The target is excinuclease ABC subunit C from Cyanophyceae, or possibly one domain of it.

Target sequence: MSESIEREAEVILHTLASTSFQDCIALSKEFRELPMTAGIYAVKHRTLGILYIGKTRTLRDRFRGGHKALLWAFIEELKATDIRIAFYPLDFVQWRQLSLELERLIIQAVNPPYNVKIPARD

Starting minibinder: SEVEELEAEVRELESDIRDNKYYLKHREFSGSKREILEDFLRRQKAYLRKVRRELRRAIEEARRAAQ

All structures and effects described here are model predictions, and none has been tested experimentally.

## Step 1: Leu37 and Tyr47

Made together in the binder's second helix, p.Leu37Trp and p.Tyr47Asp greatly weaken predicted affinity for the target. In the starting design, our baseline, Leu37 rests against target Phe74, and Tyr47 covers target Arg62 and Gly65. The variant cannot be placed reliably, so there are no new contacts to read. Tryptophan may be too bulky and aspartate gives up a broad ring surface, but either could be responsible.

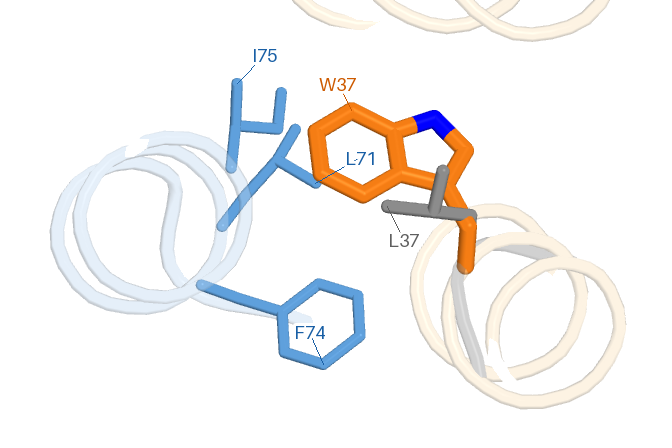
The p.Leu37Trp site, with the variant laid onto the earlier pose, shows the old side chain in gray, the new in orange, and target Leu71, Phe74 and Ile75 in blue. Throughout, dashed lines are the polar contacts of just the one model drawn; the description keeps to bonds found in a majority of the models.

## Step 2: Asn20 and Arg43

What p.Asn20Met and p.Arg43Glu produce is much weaker predicted binding. Met20, in the first helix, keeps asparagine's contact with target Leu71. In the second helix, Arg43 forms a salt bridge with target Glu30, hydrogen-bonds to the backbone of target Arg64 and lies along Arg64 and Gly65, whereas Glu43 only grazes that stretch. Binder Glu12 also trades its salt bridge with target Lys68 for a hydrogen bond to target Tyr52. The charge reversal is the likelier culprit, though it is not isolated.

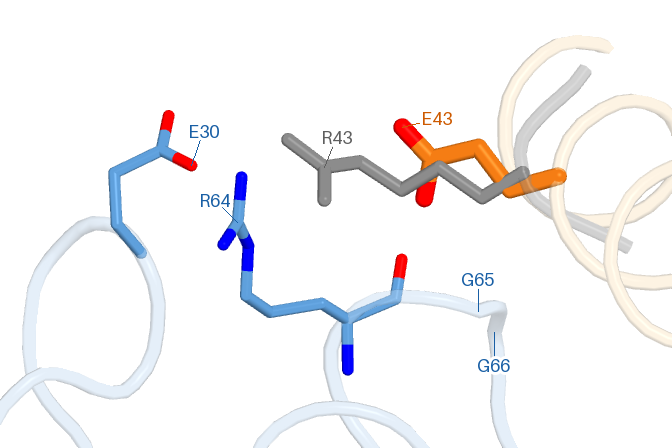
Here p.Arg43Glu is shown with target Glu30, Arg64, Gly65 and Gly66.

## Step 3: Arg27

Given p.Arg27Tyr, the variant is expected to roughly equal the baseline in binding. In the binder's loop, Arg27 only brushes target Ile75, while the tyrosine settles against target Ala120. Binder Glu12 makes the same switch as before, which suggests that the switch does not explain the previous loss. The added loop contact brings no net benefit.

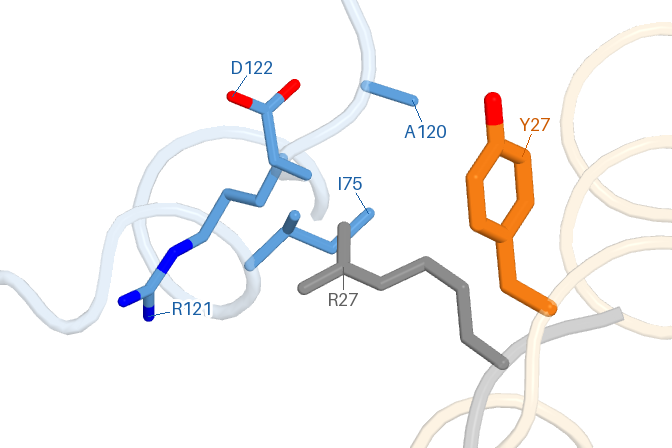
The p.Arg27Tyr site is shown with target Ile75, Ala120, Arg121 and Asp122.

## Step 4: Asp19

For the p.Asp19Asn variant, predicted affinity improves, and it becomes the baseline. Neither side chain holds a consistent contact with the target from this first-helix position, so the contacts do not explain the gain. Removing a negative charge while keeping nearly the same shape may help through longer-range electrostatics.

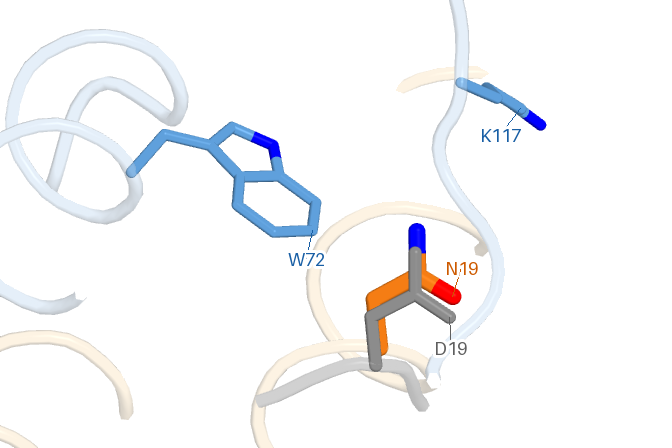
Target Trp72 and Lys117 are drawn with p.Asp19Asn.

## Step 5: Asn20 and His26

The first-helix pair p.Asn20Leu and p.His26Asn improves predicted affinity, and both replacements are carried forward. Like the asparagine before it, Leu20 meets target Leu71, but now offers it a nonpolar partner. Position 26 has no lasting target contact with either residue. The gain comes even though binder Tyr23 leaves target Trp72 and binder Lys33 loses its salt bridge with target Glu77. A better hydrophobic match is plausible, although a contribution from Asn26 cannot be excluded.

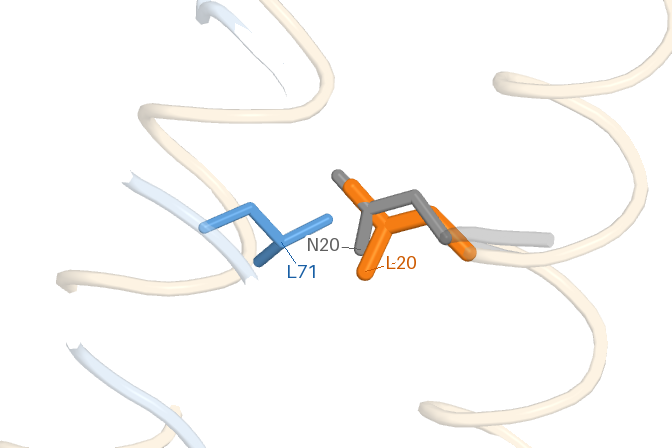
The close-up shows p.Asn20Leu beside target Leu71.

## Step 6: Ile36

What p.Ile36Glu produces is essentially unaltered predicted binding, so the baseline stays. Both side chains lean on target Phe74 from the second helix, glutamate presumably through its methylene groups. Binder Phe40 now reaches Phe74 too, and binder Lys33 regains its bridge to target Glu77. The position probably lies near enough to solvent to accommodate a charge.

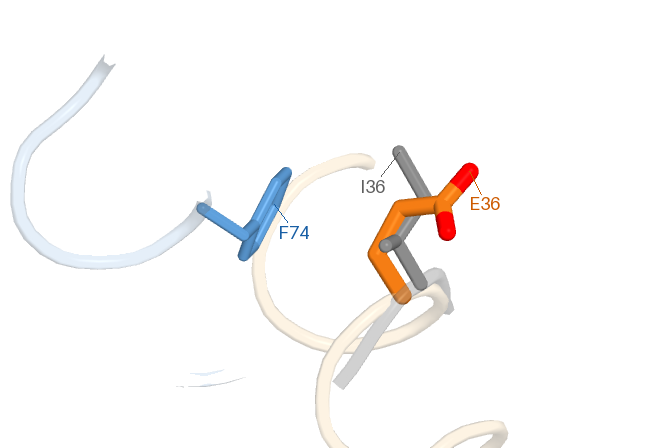
Target Phe74 is shown next to p.Ile36Glu.

## Step 7: Glu9 and Phe40

Given p.Glu9Gln and p.Phe40Leu, the variant is expected to fall short of the baseline and is set aside. Glu9, in the first helix, has only a marginal contact with target Arg57, which glutamine does not sustain. Phe40, in the second, spans target Gly66, Leu70 and Leu71, while leucine reaches only Leu71. The returning salt bridge from binder Lys33 to target Glu77 does not compensate. Lost ring surface is the more convincing explanation, though the lost charge may contribute.

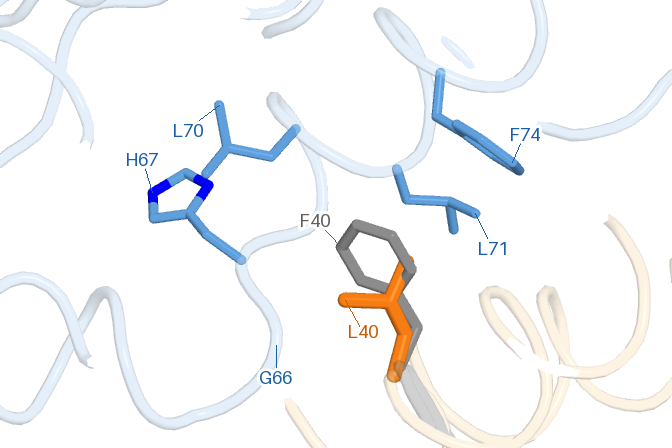
Here p.Phe40Leu is drawn with target Gly66, His67, Leu70, Leu71 and Phe74.

## Step 8: Phe40

For the p.Phe40Tyr variant, predicted affinity holds about steady, and the baseline keeps phenylalanine. Tyrosine covers the same target residues, Gly66, Leu70 and Leu71, with no apparent benefit from its hydroxyl. Taken with the leucine variant, this suggests that the patch suits a broad, flat ring.

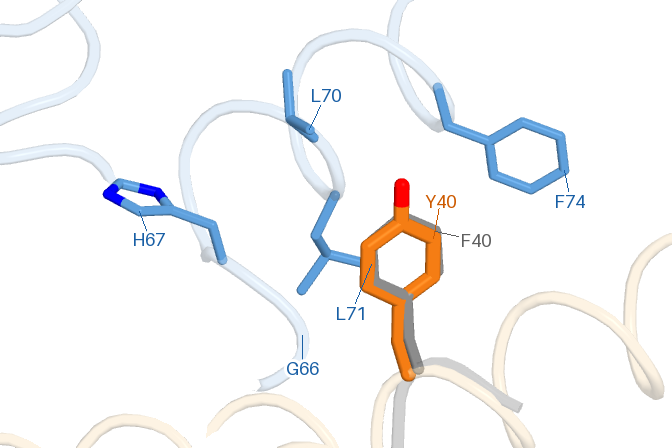
The p.Phe40Tyr site is shown among target Gly66, His67, Leu70, Leu71 and Phe74.

## Step 9: Tyr23

In the first helix, p.Tyr23Lys leaves predicted affinity much as it is and is not kept. Lysine takes over the ring's contact with target Ile75, probably using its aliphatic stem, and binder Lys33 again pairs with target Glu77. An aromatic residue seems unnecessary here.

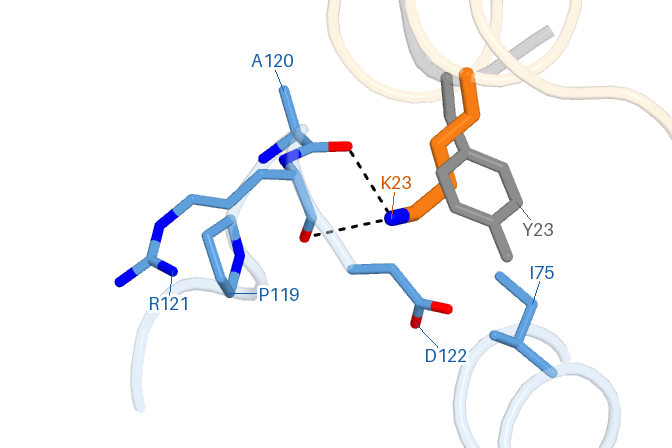
Target Ile75 and the Pro119 to Asp122 stretch accompany p.Tyr23Lys.

## Step 10: Ile36 and Lys50

What p.Ile36Glu and p.Lys50Arg produce is predicted binding close to that of the baseline, which stands. Glu36 again stays against target Phe74, joined by binder Phe40. Further along the second helix, Arg50 reproduces lysine's close contact and salt bridge with target Asp61. Either long, positive side chain appears able to serve this carboxylate.

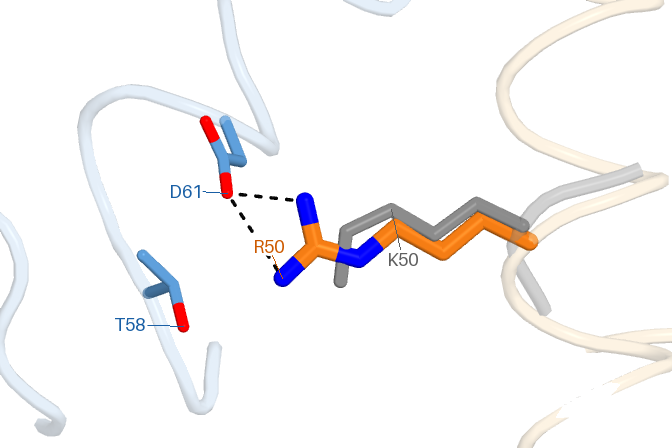
The view shows p.Lys50Arg with target Thr58 and Asp61.

## Step 11: Glu2 and Tyr47

Given p.Glu2Trp and p.Tyr47Phe, the variant is expected to roughly match the baseline, and neither replacement is retained. At the start of the first helix, tryptophan exchanges a salt bridge with target Arg57 for packing against target Arg57, Trp95 and Arg96. Phe47 lies over target Asp61, Arg62 and Gly65, just as the baseline's tyrosine does. The hydroxyl looks dispensable, although opposing effects of the two replacements could cancel.

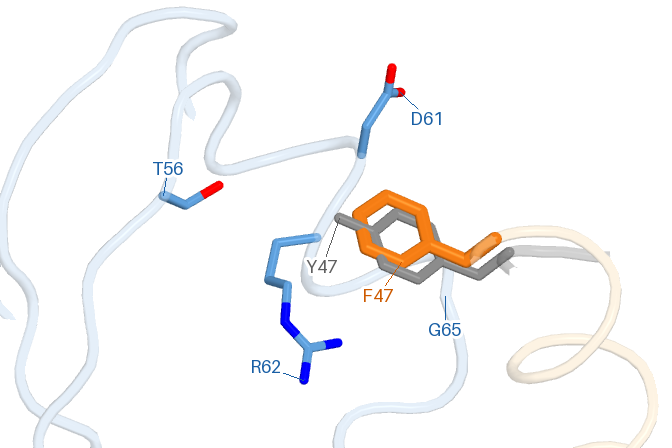
Here p.Tyr47Phe is shown with target Thr56, Asp61, Arg62 and Gly65.

## Step 12: Lys33

For the p.Lys33Gln variant, predicted affinity is about the same, so lysine stays. Both residues touch target Phe74 from early in the second helix. The salt bridge to target Glu77 is already absent in this baseline, which may be why removing the charge costs so little.

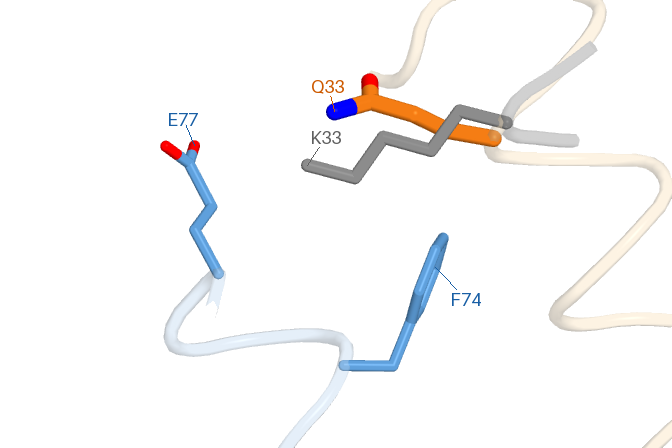
Target Phe74 and Glu77 are drawn beside p.Lys33Gln.

## Step 13: Asp16 and Arg43

Combining p.Asp16Tyr with p.Arg43His sharply weakens predicted affinity, and the baseline is unchanged. Asp16, in the first helix, normally pairs with target Lys68, while Arg43 ties the second helix to target Glu30 and the Arg64 backbone. No dependable binding arrangement emerges for the variant. Tyrosine lacks aspartate's charge, and histidine is shorter than arginine and mostly neutral, so both helices may lose an anchor. Their shares of the loss cannot be separated.

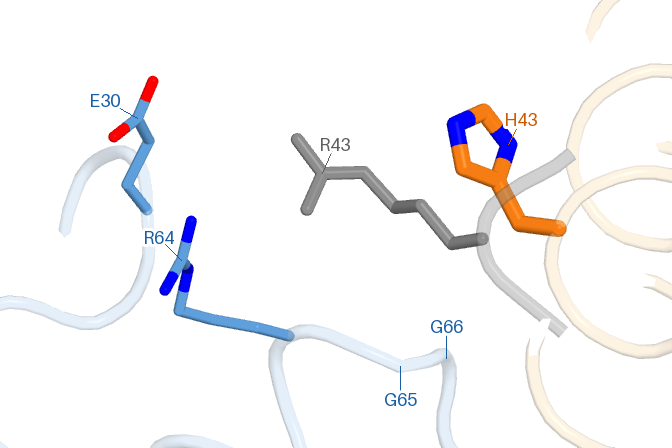
The p.Arg43His site is shown with target Glu30, Arg64, Gly65 and Gly66.

## Step 14: Glu5 and Tyr23

What p.Glu5Asp and p.Tyr23Ile produce is tighter predicted binding, and this first-helix pair enters the baseline. Glu5 bridges to target Lys55 and Arg57, while the shorter aspartate keeps only Lys55. Where Tyr23 meets just target Ile75, isoleucine nestles among target Trp72, Ile75 and Pro119. Binder Lys33 also recovers its bridge to target Glu77. A compact, branched side chain fitting this nonpolar cluster is an attractive explanation, but neither replacement is tested alone.

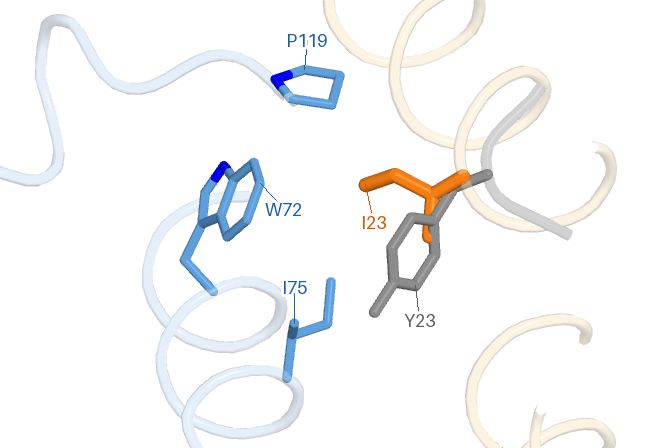
The close-up shows p.Tyr23Ile among target Trp72, Ile75 and Pro119.

## Step 15: Glu2 and Tyr47

Given p.Glu2Leu and p.Tyr47Phe, the variant is expected to bind about as well as the baseline, which remains in place. Leu2 gives up the salt bridge with target Arg57 and finds no stable partner. Phe47 again preserves the contacts with target Asp61, Arg62 and Gly65, though binder Arg43 loses its packing against target Arg64. As with tryptophan at position 2, the bridge at the helix tip seems expendable.

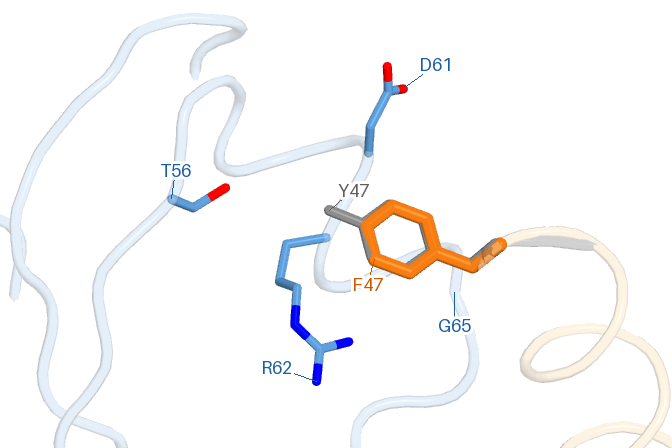
Target Thr56, Asp61, Arg62 and Gly65 are drawn around p.Tyr47Phe.

## Step 16: Leu6

For the p.Leu6His variant, predicted affinity hardly changes, and leucine is retained. Leu6, early in the first helix, makes no regular contact with the target, whereas histidine lies against target Arg57 and hydrogen-bonds to it. If that arginine is well exposed, the new bond may do little more than replace one to water.

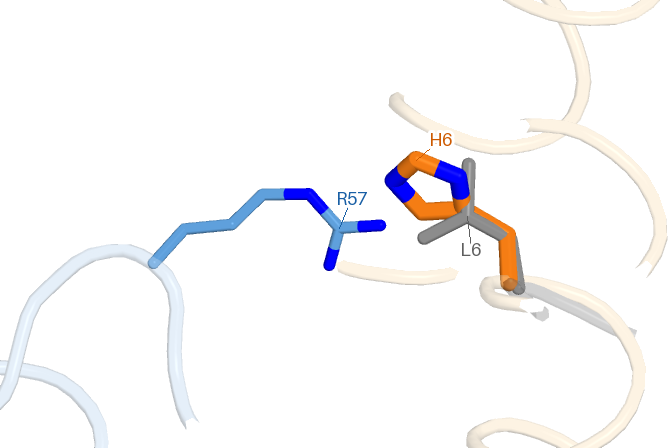
Here p.Leu6His is shown with target Arg57.

## Step 17: Asp5 and Gln44

Together, p.Asp5Arg and p.Gln44Lys leave predicted affinity roughly as it is and are not adopted. Arg5 loses aspartate's salt bridge but lies against target Lys55 and Trp95, with its charge near the similarly positive target Arg57. In the second helix, Lys44 keeps glutamine's contact with target Gly66 and the hydrogen bond to its backbone. Binder Asp16 loses its bridge to target Lys68, and binder Arg43 its packing against target Arg64. The new packing may offset these losses, or they may matter little.

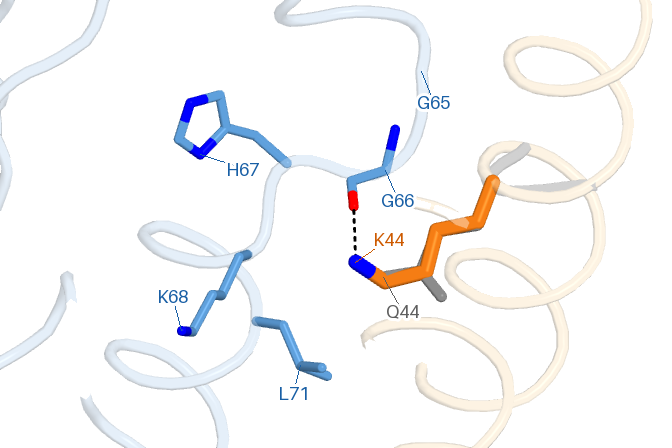
The p.Gln44Lys site is shown with target Gly65, Gly66, His67, Lys68 and Leu71.

## Step 18: Tyr47

What p.Tyr47Glu produces is far weaker predicted binding, so tyrosine stays. The ring's contacts with target Asp61, Arg62 and Gly65 disappear, glutamate makes no lasting ones, and the binder shifts. Binder Ile23, Leu37 and Phe40 pick up target Ile118, Leu71 and His67, respectively. Meanwhile binder Asn19 and Tyr22 leave target Pro119, and Asn19 loses a hydrogen bond to target Arg121, all contacts present in this baseline.

This single replacement pins the loss on position 47. Losing the ring and bringing a carboxylate toward target Asp61 probably both hurt, a reading that fits the tolerated phenylalanine and the earlier aspartate variant.

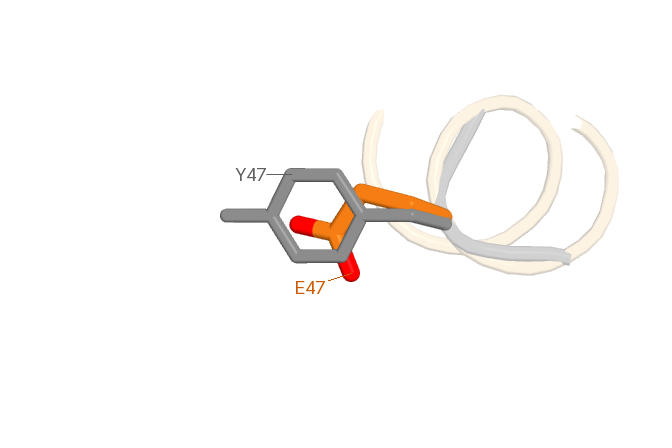
The p.Tyr47Glu site is shown with the old binder laid onto the new pose and no target residue close enough to draw.

## The resulting design

The best design is the baseline from step 14, carrying p.Glu5Asp, p.Asp19Asn, p.Asn20Leu, p.Tyr23Ile and p.His26Asn. It is predicted to bind far better than the starting design, with a confidently modelled interface.

Final sequence: SEVEDLEAEVRELESDIRNLKYILKNREFSGSKREILEDFLRRQKAYLRKVRRELRRAIEEARRAAQ

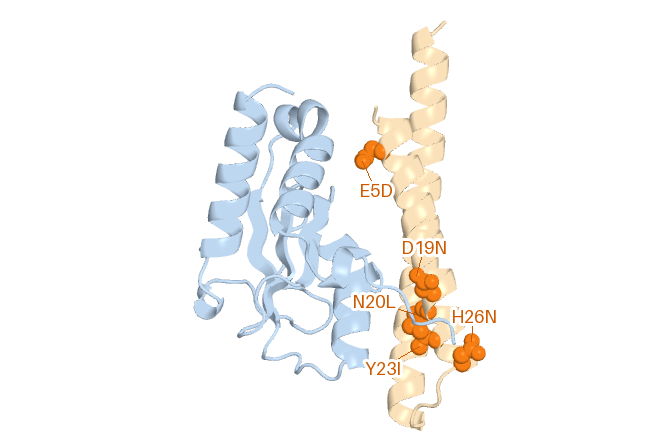
The whole final complex is shown with the target in pale blue, the binder in pale orange and side chains that differ from the start as orange spheres.

## What this target wants

The predictions favor aromatic rings on the binder's second helix: position 47 over target Asp61, Arg62 and Gly65, and position 40 over target Gly66, Leu70 and Leu71. Phenylalanine or tyrosine serves at either. They also favor keeping binder Arg43 for target Glu30 and the Arg64 backbone, and Leu37 against target Phe74 and Ile75, although both are only ever replaced in pairs. Lysine or arginine at position 50 suits target Asp61.

On the first helix, they favor neutral Asn19, which ends up beside target Pro119 and Arg121. Aliphatic Leu20 and Ile23 suit the target's Leu71, Trp72, Ile75 and Pro119 surface, though each arrives with a companion replacement. Binder Glu12 and Asp16 complement target Lys68, but their individual value is unresolved.

Binder positions 2, 5, 6, 27, 33, 36 and 44 tolerate the changes tried, and extra contacts there need not improve predicted affinity. The clearest thing to avoid is an acid in place of the ring at position 47. With less certainty, the predictions also argue against shrinking Phe40, replacing Arg43 with glutamate or histidine, and putting bulky aromatics at binder positions 16 or 37.